# Engineering an antibody Fv against YtxJ

The target was the bacillithiol system redox-active protein YtxJ from Membranihabitans.

Target sequence: MKNIKELQSTEDLDLLIERSKEKPQIIFKHSTSCSISAFVKNRVYKQLKSDSQDLDFNYLDLIQYRNISNLIADRFQVIHESPQIIVVSKGQSIYNASHLDISMDALPVVLEKIS

Starting Fv, with the heavy and light chains each numbered sequentially: VH: QVQLQESGAELVRPGASVKLSCKASGYTFTESGMNWVKQRPGQGLEWIGNIDFKYEITNYNQKFKDKATLTVDKSSNTAYIQLSSPTSEDSAVYYCTRVRGTQTYWGQGTTLTVSA VL: DIQLTQSPALMSASPGEKVTMTCSASSSVSNMYWYQQKPRSSPKPWIYLKSNRASGVPARFSGSGSGTSYSLTISSMEAEDAATYYCQQSTLPPPTFGGGTKLELK

Modelled complex:
Amino acid sequence: MKNIKELQSTEDLDLLIERSKEKPQIIFKHSTSCSISAFVKNRVYKQLKSDSQDLDFNYLDLIQYRNISNLIADRFQVIHESPQIIVVSKGQSIYNASHLDISMDALPVVLEKIS
Amino acid sequence: QVQLQESGAELVRPGASVKLSCKASGYTFTESGMNWVKQRPGQGLEWIGNIDFKYEITNYNQKFKDKATLTVDKSSNTAYIQLSSPTSEDSAVYYCTRVRGTQTYWGQGTTLTVSA
Amino acid sequence: DIQLTQSPALMSASPGEKVTMTCSASSSVSNMYWYQQKPRSSPKPWIYLKSNRASGVPARFSGSGSGTSYSLTISSMEAEDAATYYCQQSTLPPPTFGGGTKLELK
Repeated sequence: MKNIKELQSTEDLDLLIERSKEKPQIIFKHSTSCSISAFVKNRVYKQLKSDSQDLDFNYLDLIQYRNISNLIADRFQVIHESPQIIVVSKGQSIYNASHLDISMDALPVVLEKIS
Repeated sequence: QVQLQESGAELVRPGASVKLSCKASGYTFTESGMNWVKQRPGQGLEWIGNIDFKYEITNYNQKFKDKATLTVDKSSNTAYIQLSSPTSEDSAVYYCTRVRGTQTYWGQGTTLTVSA
Repeated sequence: DIQLTQSPALMSASPGEKVTMTCSASSSVSNMYWYQQKPRSSPKPWIYLKSNRASGVPARFSGSGSGTSYSLTISSMEAEDAATYYCQQSTLPPPTFGGGTKLELK
């Protein structure tokens, strides 16, 4: 639960990629100026608080750090959306969802399929 | 303006390894990636794999893992696909594609013909 | 792998007709992309994220759907719309494409 990292630099993204070699990394892109993104963020954070799984969750304020948001799209070849969740394993995107399709309930199934 | 310029058409004999190229221009981005897609005449599109420029991490469609090798030359912003032991089944148009933000760019395609 | 099935494989429409083609996924996907391809040309991005038109795509095109069922609609056929249309998912690797719907001018 207290494992929410913030992505604020290219170095943070590089470290995320290294961590993804050992454990899947979840990226959540949030637009602080968008009501749909705020609704989805509140739902995701409630699910994180109630979820007993130890997930590596990485938050991006895509308005403040637009350069990092664009870099994520370019590095993982996932078209940018807001809000967006991306799961990274071994330096590769293995899942993404956007807008109201974002749900932490989908992640156990996704993680099981990559094993 | 991002442009993807692919190498010219190739005619090869079966078994003669071939290497196709895709040069990105407009911007030089060592922190980007490139995808490759195959299209055979009268058939749909198949994703072959991708490679990132910075770490050269490759991700292959399992179907192409023993056929295709993806590499990059960071200094020239060029991606390559090498096809081992080509057969007539490898005759196709090969596209490179790249995502930038909300946009997707496609090269013009390289036609590979493997003549018996 | 997630299989995408496009229907119909071939269709014709006269200028002004409404056109609807479908893309069905073998399991639920969170997004669907559409491409237009004309002979001797590379595929062009047409619809991304289910319903967003790519730059330069006429307003007569719309995408819709969710889960396993998606469609591309042309509200009023024009001659320039004759092409092959492909759907694509990238929710789960590998990214996969449908077999295409070839749309001809009647």

All structures and outcomes described here were computed, not measured.

## Design 1

With heavy p.Glu31Asp and p.Tyr55Phe in place, predicted binding stayed about level with the starting Fv, which remained the template. Heavy Asp31 rested against target Leu71, as glutamate had. Heavy Phe55 still touched target Asp14 and Ile17 but lacked the hydroxyl to hydrogen-bond with Asp14, suggesting that this bond was dispensable.

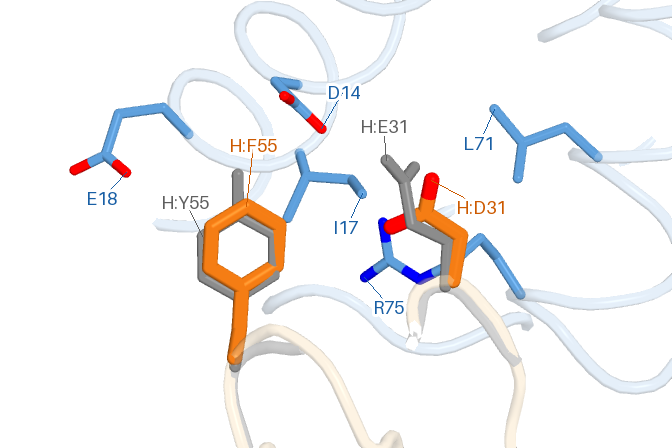
Heavy p.Tyr55Phe and p.Glu31Asp near target Asp14, Ile17, Leu71 and Arg75, with old side chains gray, new ones orange and target residues blue. In every panel, a dashed line is a polar contact in that particular model; some don't hold up in repeat predictions, and the text doesn't count them.

## Design 2

Heavy p.Tyr55His and p.Val99Tyr yielded a binder predicted to grip the target less firmly than the template. Heavy His55 only grazed target Asp14, Ile17 and Arg75, which tyrosine had engaged. Heavy Tyr99 kept valine's contacts with target Gln77 and Ile79 and added Val78. Either looser packing at 55 or extra bulk at 99 could have been responsible.

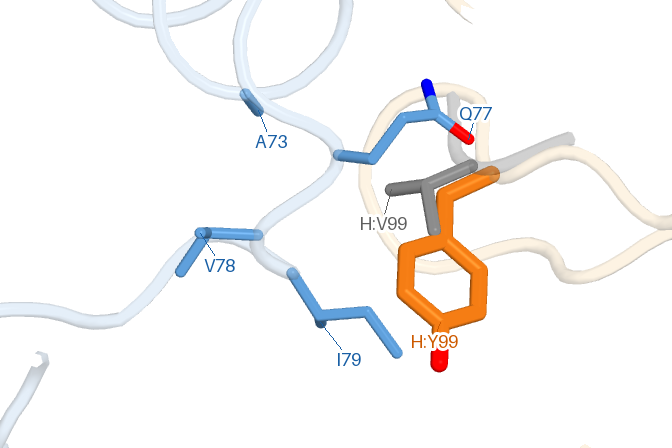
Heavy p.Val99Tyr beside target Gln77, Val78 and Ile79.

## Design 3

For heavy p.Arg98Tyr with light p.Ser90Thr, computed affinity went down. Heavy Arg98 had hardly reached target Gln77, whereas tyrosine lay against it and hydrogen-bonded to target Asp74. Light Thr90 preserved the backbone hydrogen bond to target Asn96. These contacts did not explain the decline.

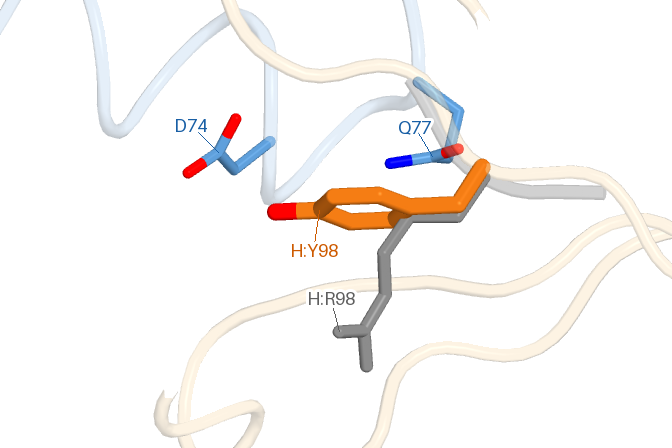
Heavy p.Arg98Tyr with target Asp74 and Gln77.

## Design 4

With light p.Leu49Asn in place, predicted binding rose. In CDR-L2, leucine had simply leaned on target Glu81; asparagine kept that contact and formed hydrogen bonds to target Glu81 and Ser98. An amide probably suited this polar patch better than a hydrocarbon of similar size. This design became the template.

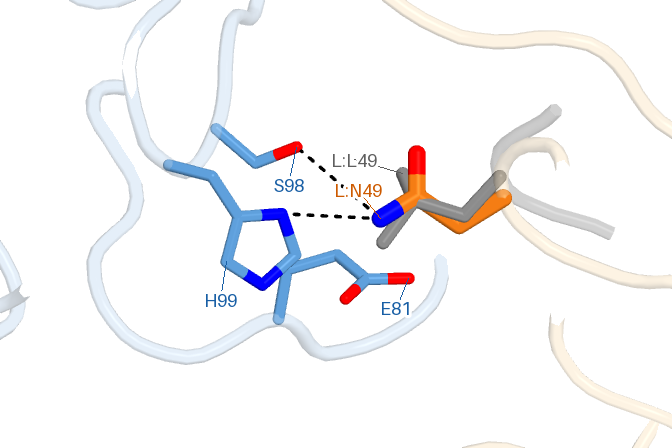
Light p.Leu49Asn near target Glu81, Ser98 and His99.

## Design 5

Heavy p.Arg98Asn gave a binder expected to hold about as firmly as the template, and was not kept. Both side chains only brushed target Gln77, so the positive charge apparently contributed little. The backbone hydrogen bond between heavy Gly33 and target Asp74 disappeared without evident cost.

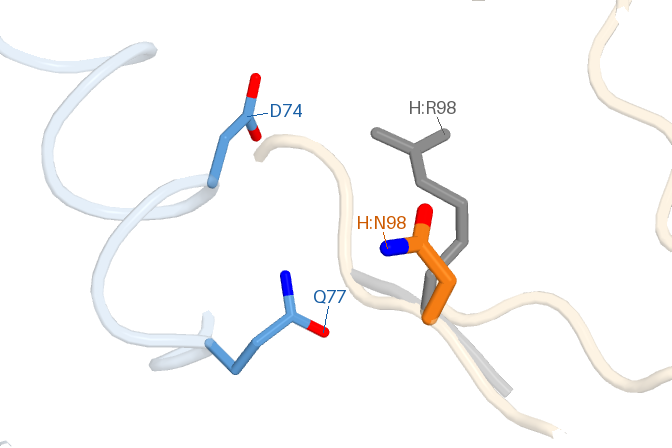
Heavy p.Arg98Asn with target Asp74 and Gln77.

## Design 6

For heavy p.Thr58Ile with light p.Ser30Pro, computed affinity was essentially flat, and the template stood. Heavy position 58 lost its backbone hydrogen bond to target Gln92. Light Pro30 still met target Ala97 and Asp101 but, having no hydroxyl, lost serine's bond to the target Ser98 backbone. Light Thr91 and Leu92 also shed contacts, so this stretch seemed to tolerate some loosening.

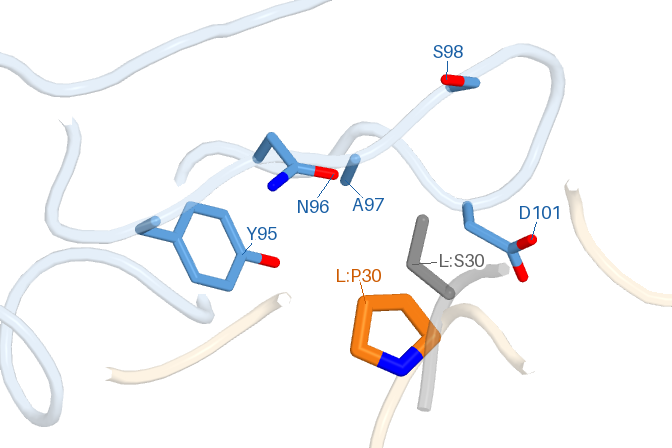
Light p.Ser30Pro beside target Asn96, Ala97, Ser98 and Asp101.

## Design 7

With heavy p.Lys54Arg and light p.Thr91Tyr in place, predicted binding fell sharply. In the template, heavy Lys54 formed a salt bridge with target Asp14, while light Thr91 lay against target Tyr95 and paired backbones with Asn96. The variant could not be placed reliably on the target, leaving its contacts unknown. Since arginine preserved the charge, crowding by the tyrosine ring was a plausible but untested cause.

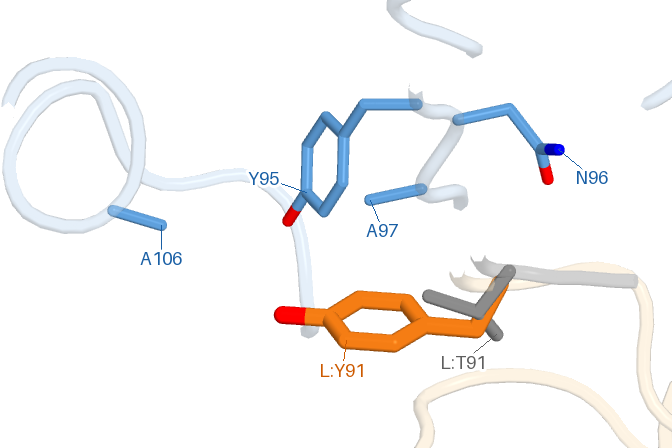
Light p.Thr91Tyr, superimposed on the template's pose, near target Tyr95, Asn96, Ala97 and Ala106.

## Design 8

Heavy p.Glu31Tyr and light p.Ser90Asn yielded a binder predicted to grip more firmly than the template. Heavy Glu31 had touched only target Leu71. Tyrosine spread across target Thr10, Leu13, Asp14, Leu71 and Arg75, hydrogen-bonding to Asp14 and, backbone to backbone, to Arg75. A neutral ring plausibly suited these helices by covering leucines while offering a hydroxyl to the acid.

Light Asn90 kept the backbone bond to target Asn96 and also bonded to the target Gln77 backbone. Either mutation could have contributed, and both entered the template.

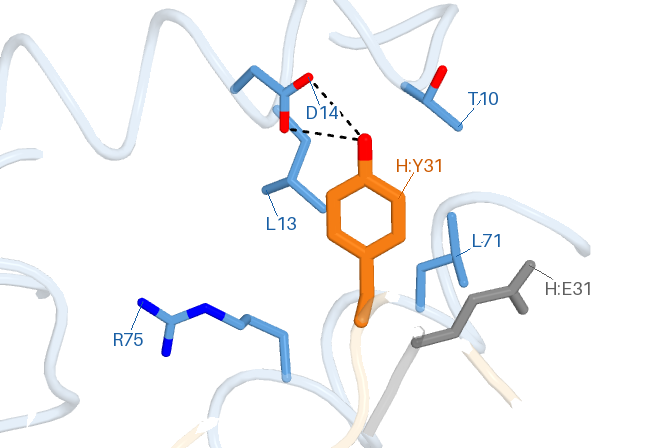
Heavy p.Glu31Tyr among target Thr10, Leu13, Asp14, Leu71 and Arg75.

## Design 9

For heavy p.Tyr31Asn with heavy p.Asn35Leu, computed affinity dropped steeply. Of the tyrosine's partners, heavy Asn31 retained only target Arg75. Heavy Leu35 touched target Gln77 but could not reproduce asparagine's hydrogen bond to it. Both the aromatic cover and the polar pairing may have mattered, but their shares could not be separated.

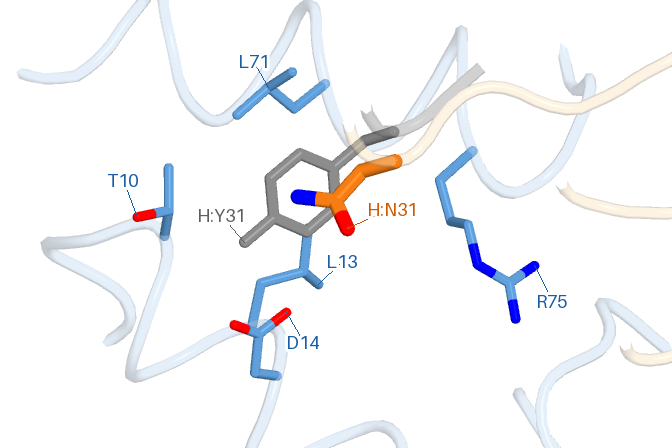
Heavy p.Tyr31Asn among target Thr10, Leu13, Asp14, Leu71 and Arg75.

## Design 10

With light p.Tyr33Arg in place, modelled binding fell. Arginine still met target Ile79, although light Ser30 lost its packing against target Asp101. A flexible, charged side chain was probably a poorer partner for the nonpolar isoleucine than a flat aromatic ring.

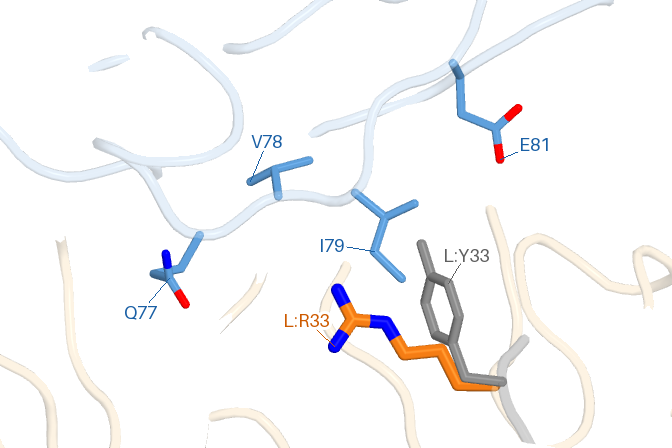
Light p.Tyr33Arg near target Gln77, Val78, Ile79 and Glu81.

## Design 11

Heavy p.Gly101Val and light p.Asn90Ser produced a binder expected to hold about as firmly as the template, which was retained. Heavy Val101 kept glycine's backbone bonds to target Asp74 and His80 and added packing against Asn70 and His80, while heavy Arg100 gained a salt bridge to target Asp74. The light reversion gave up the bond to the target Gln77 backbone. Gains and losses may have cancelled, or each may have been small.

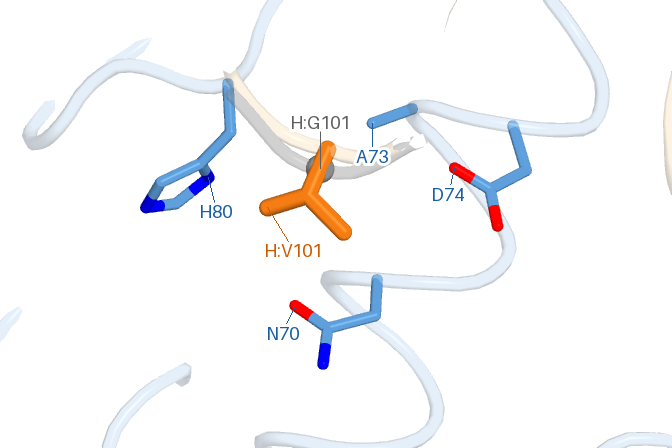
Heavy p.Gly101Val beside target Asn70, Ala73, Asp74 and His80.

## Design 12

For heavy p.Ser32Pro with heavy p.Val99Ser, predicted affinity was far lower. Heavy Ser99 kept the backbone bond to target Gln77 but lost valine's packing against Gln77 and Ile79. Heavy position 32 remained marginal to the interface, yet neighboring Tyr31 withdrew from target Thr10 and Leu13, and heavy Gly101 lost its bond to target His80. Proline may have distorted CDR-H1 while serine left CDR-H3 less well seated.

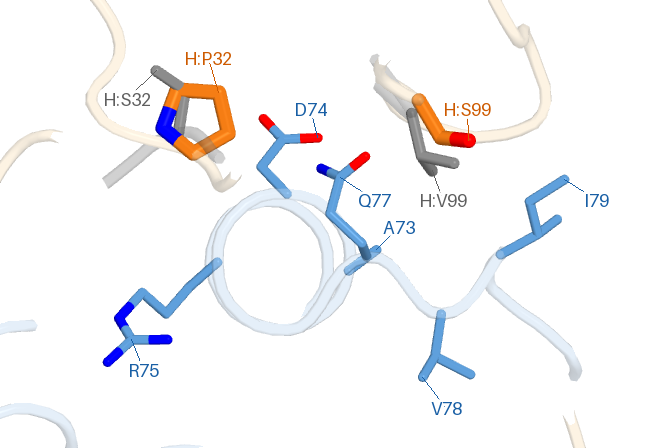
Heavy p.Val99Ser and p.Ser32Pro near target Asp74, Gln77 and Ile79.

## Design 13

With heavy p.Tyr55Glu and light p.Asn49Leu in place, predicted binding stayed roughly level, and neither was adopted. Heavy Glu55 exchanged contacts with target Asp14 and Ile17 for a salt bridge to target Lys21, close to the like-charged Glu18. Light Leu49 lay against target Ile79 and Glu81 without asparagine's hydrogen bond. Given design 4, the new bridge may have offset a cost of restoring leucine.

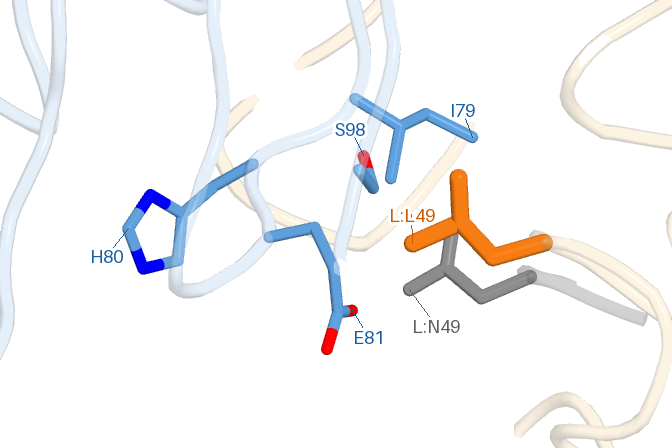
Light p.Asn49Leu with target Ile79, His80, Glu81 and Ser98.

## Design 14

Light p.Tyr33Lys yielded a binder predicted to grip less firmly than the template. As with arginine, contact with target Ile79 persisted while light Ser30 lost its packing against target Asp101. A new hydrogen bond from light Asn49 to target His99 evidently did not compensate. The result strengthened the inference that this position preferred a ring to a positive charge.

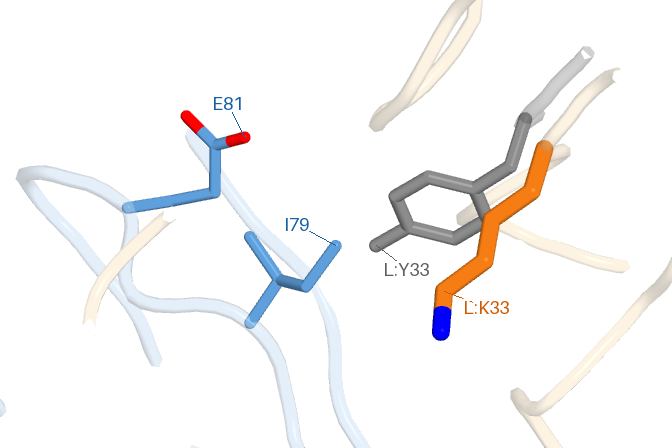
Light p.Tyr33Lys beside target Ile79 and Glu81.

## Design 15

For heavy p.Gly101Tyr with light p.Pro93Ser, computed affinity went up, and both mutations were kept. Heavy Tyr101 preserved glycine's backbone bonds and, like valine earlier, rested against target Asn70 and His80. Unlike valine, its side chain also hydrogen-bonded to target Arg66 and His80.

Light Ser93 stayed against target Ile94 and gained a backbone-to-backbone bond with it, presumably because serine supplied the amide hydrogen that proline lacked. Neither mutation was tried alone, so the credit could not be divided.

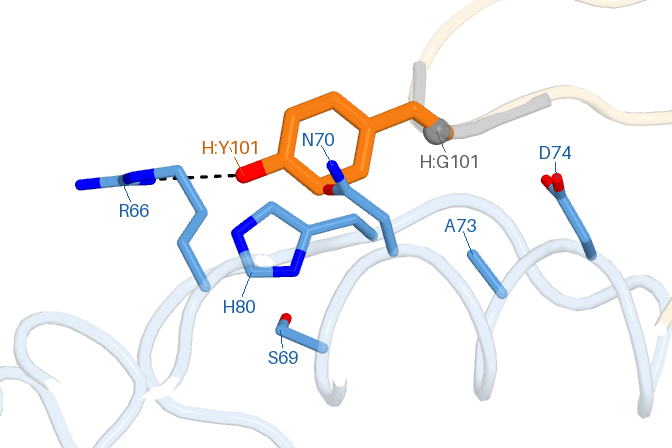
Heavy p.Gly101Tyr near target Arg66, Asn70, Asp74 and His80.

## The resulting Fv

Design 15 was the best overall, with predicted binding far stronger than that of the starting Fv. It carried heavy p.Glu31Tyr and p.Gly101Tyr together with light p.Leu49Asn, p.Ser90Asn and p.Pro93Ser.

Final sequence: VH: QVQLQESGAELVRPGASVKLSCKASGYTFTYSGMNWVKQRPGQGLEWIGNIDFKYEITNYNQKFKDKATLTVDKSSNTAYIQLSSPTSEDSAVYYCTRVRYTQTYWGQGTTLTVSA VL: DIQLTQSPALMSASPGEKVTMTCSASSSVSNMYWYQQKPRSSPKPWIYNKSNRASGVPARFSGSGSGTSYSLTISSMEAEDAATYYCQQNTLSPPTFGGGTKLELK

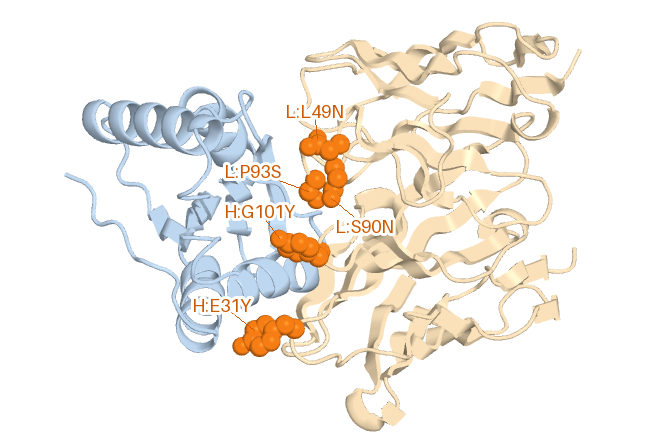
The final complex, with the target pale blue, the binder pale orange and side chains that differ from the start as orange spheres.

## What the predictions favored

Against the target's helices, the predictions favored designs with tyrosines that could both pack and hydrogen-bond: heavy Tyr31 over target Leu13, Asp14 and Leu71, and heavy Tyr101 reaching target Arg66, Asn70 and nearby His80. Around target Ile79, they favored nonpolar or aromatic cover from heavy Val99 and light Tyr33.

Polar groups appeared best served by compact hydrogen-bonding partners: light Asn49 at target Glu81, heavy Asn35 and light Asn90 at target Gln77, and the light Ser93 backbone at target Ile94. Among these preferences, only those at light 33 and 49 rested on single mutations; the others were inferred from pairs.

The predictions argued against arginine or lysine at light 33 and, most strongly, against three combinations: heavy Asn31 with Leu35, heavy Pro32 with Ser99, and heavy Arg54 with light Tyr91. Added bulk alone was no guide, since designs with tyrosine at heavy 98 or 99 also lost predicted affinity.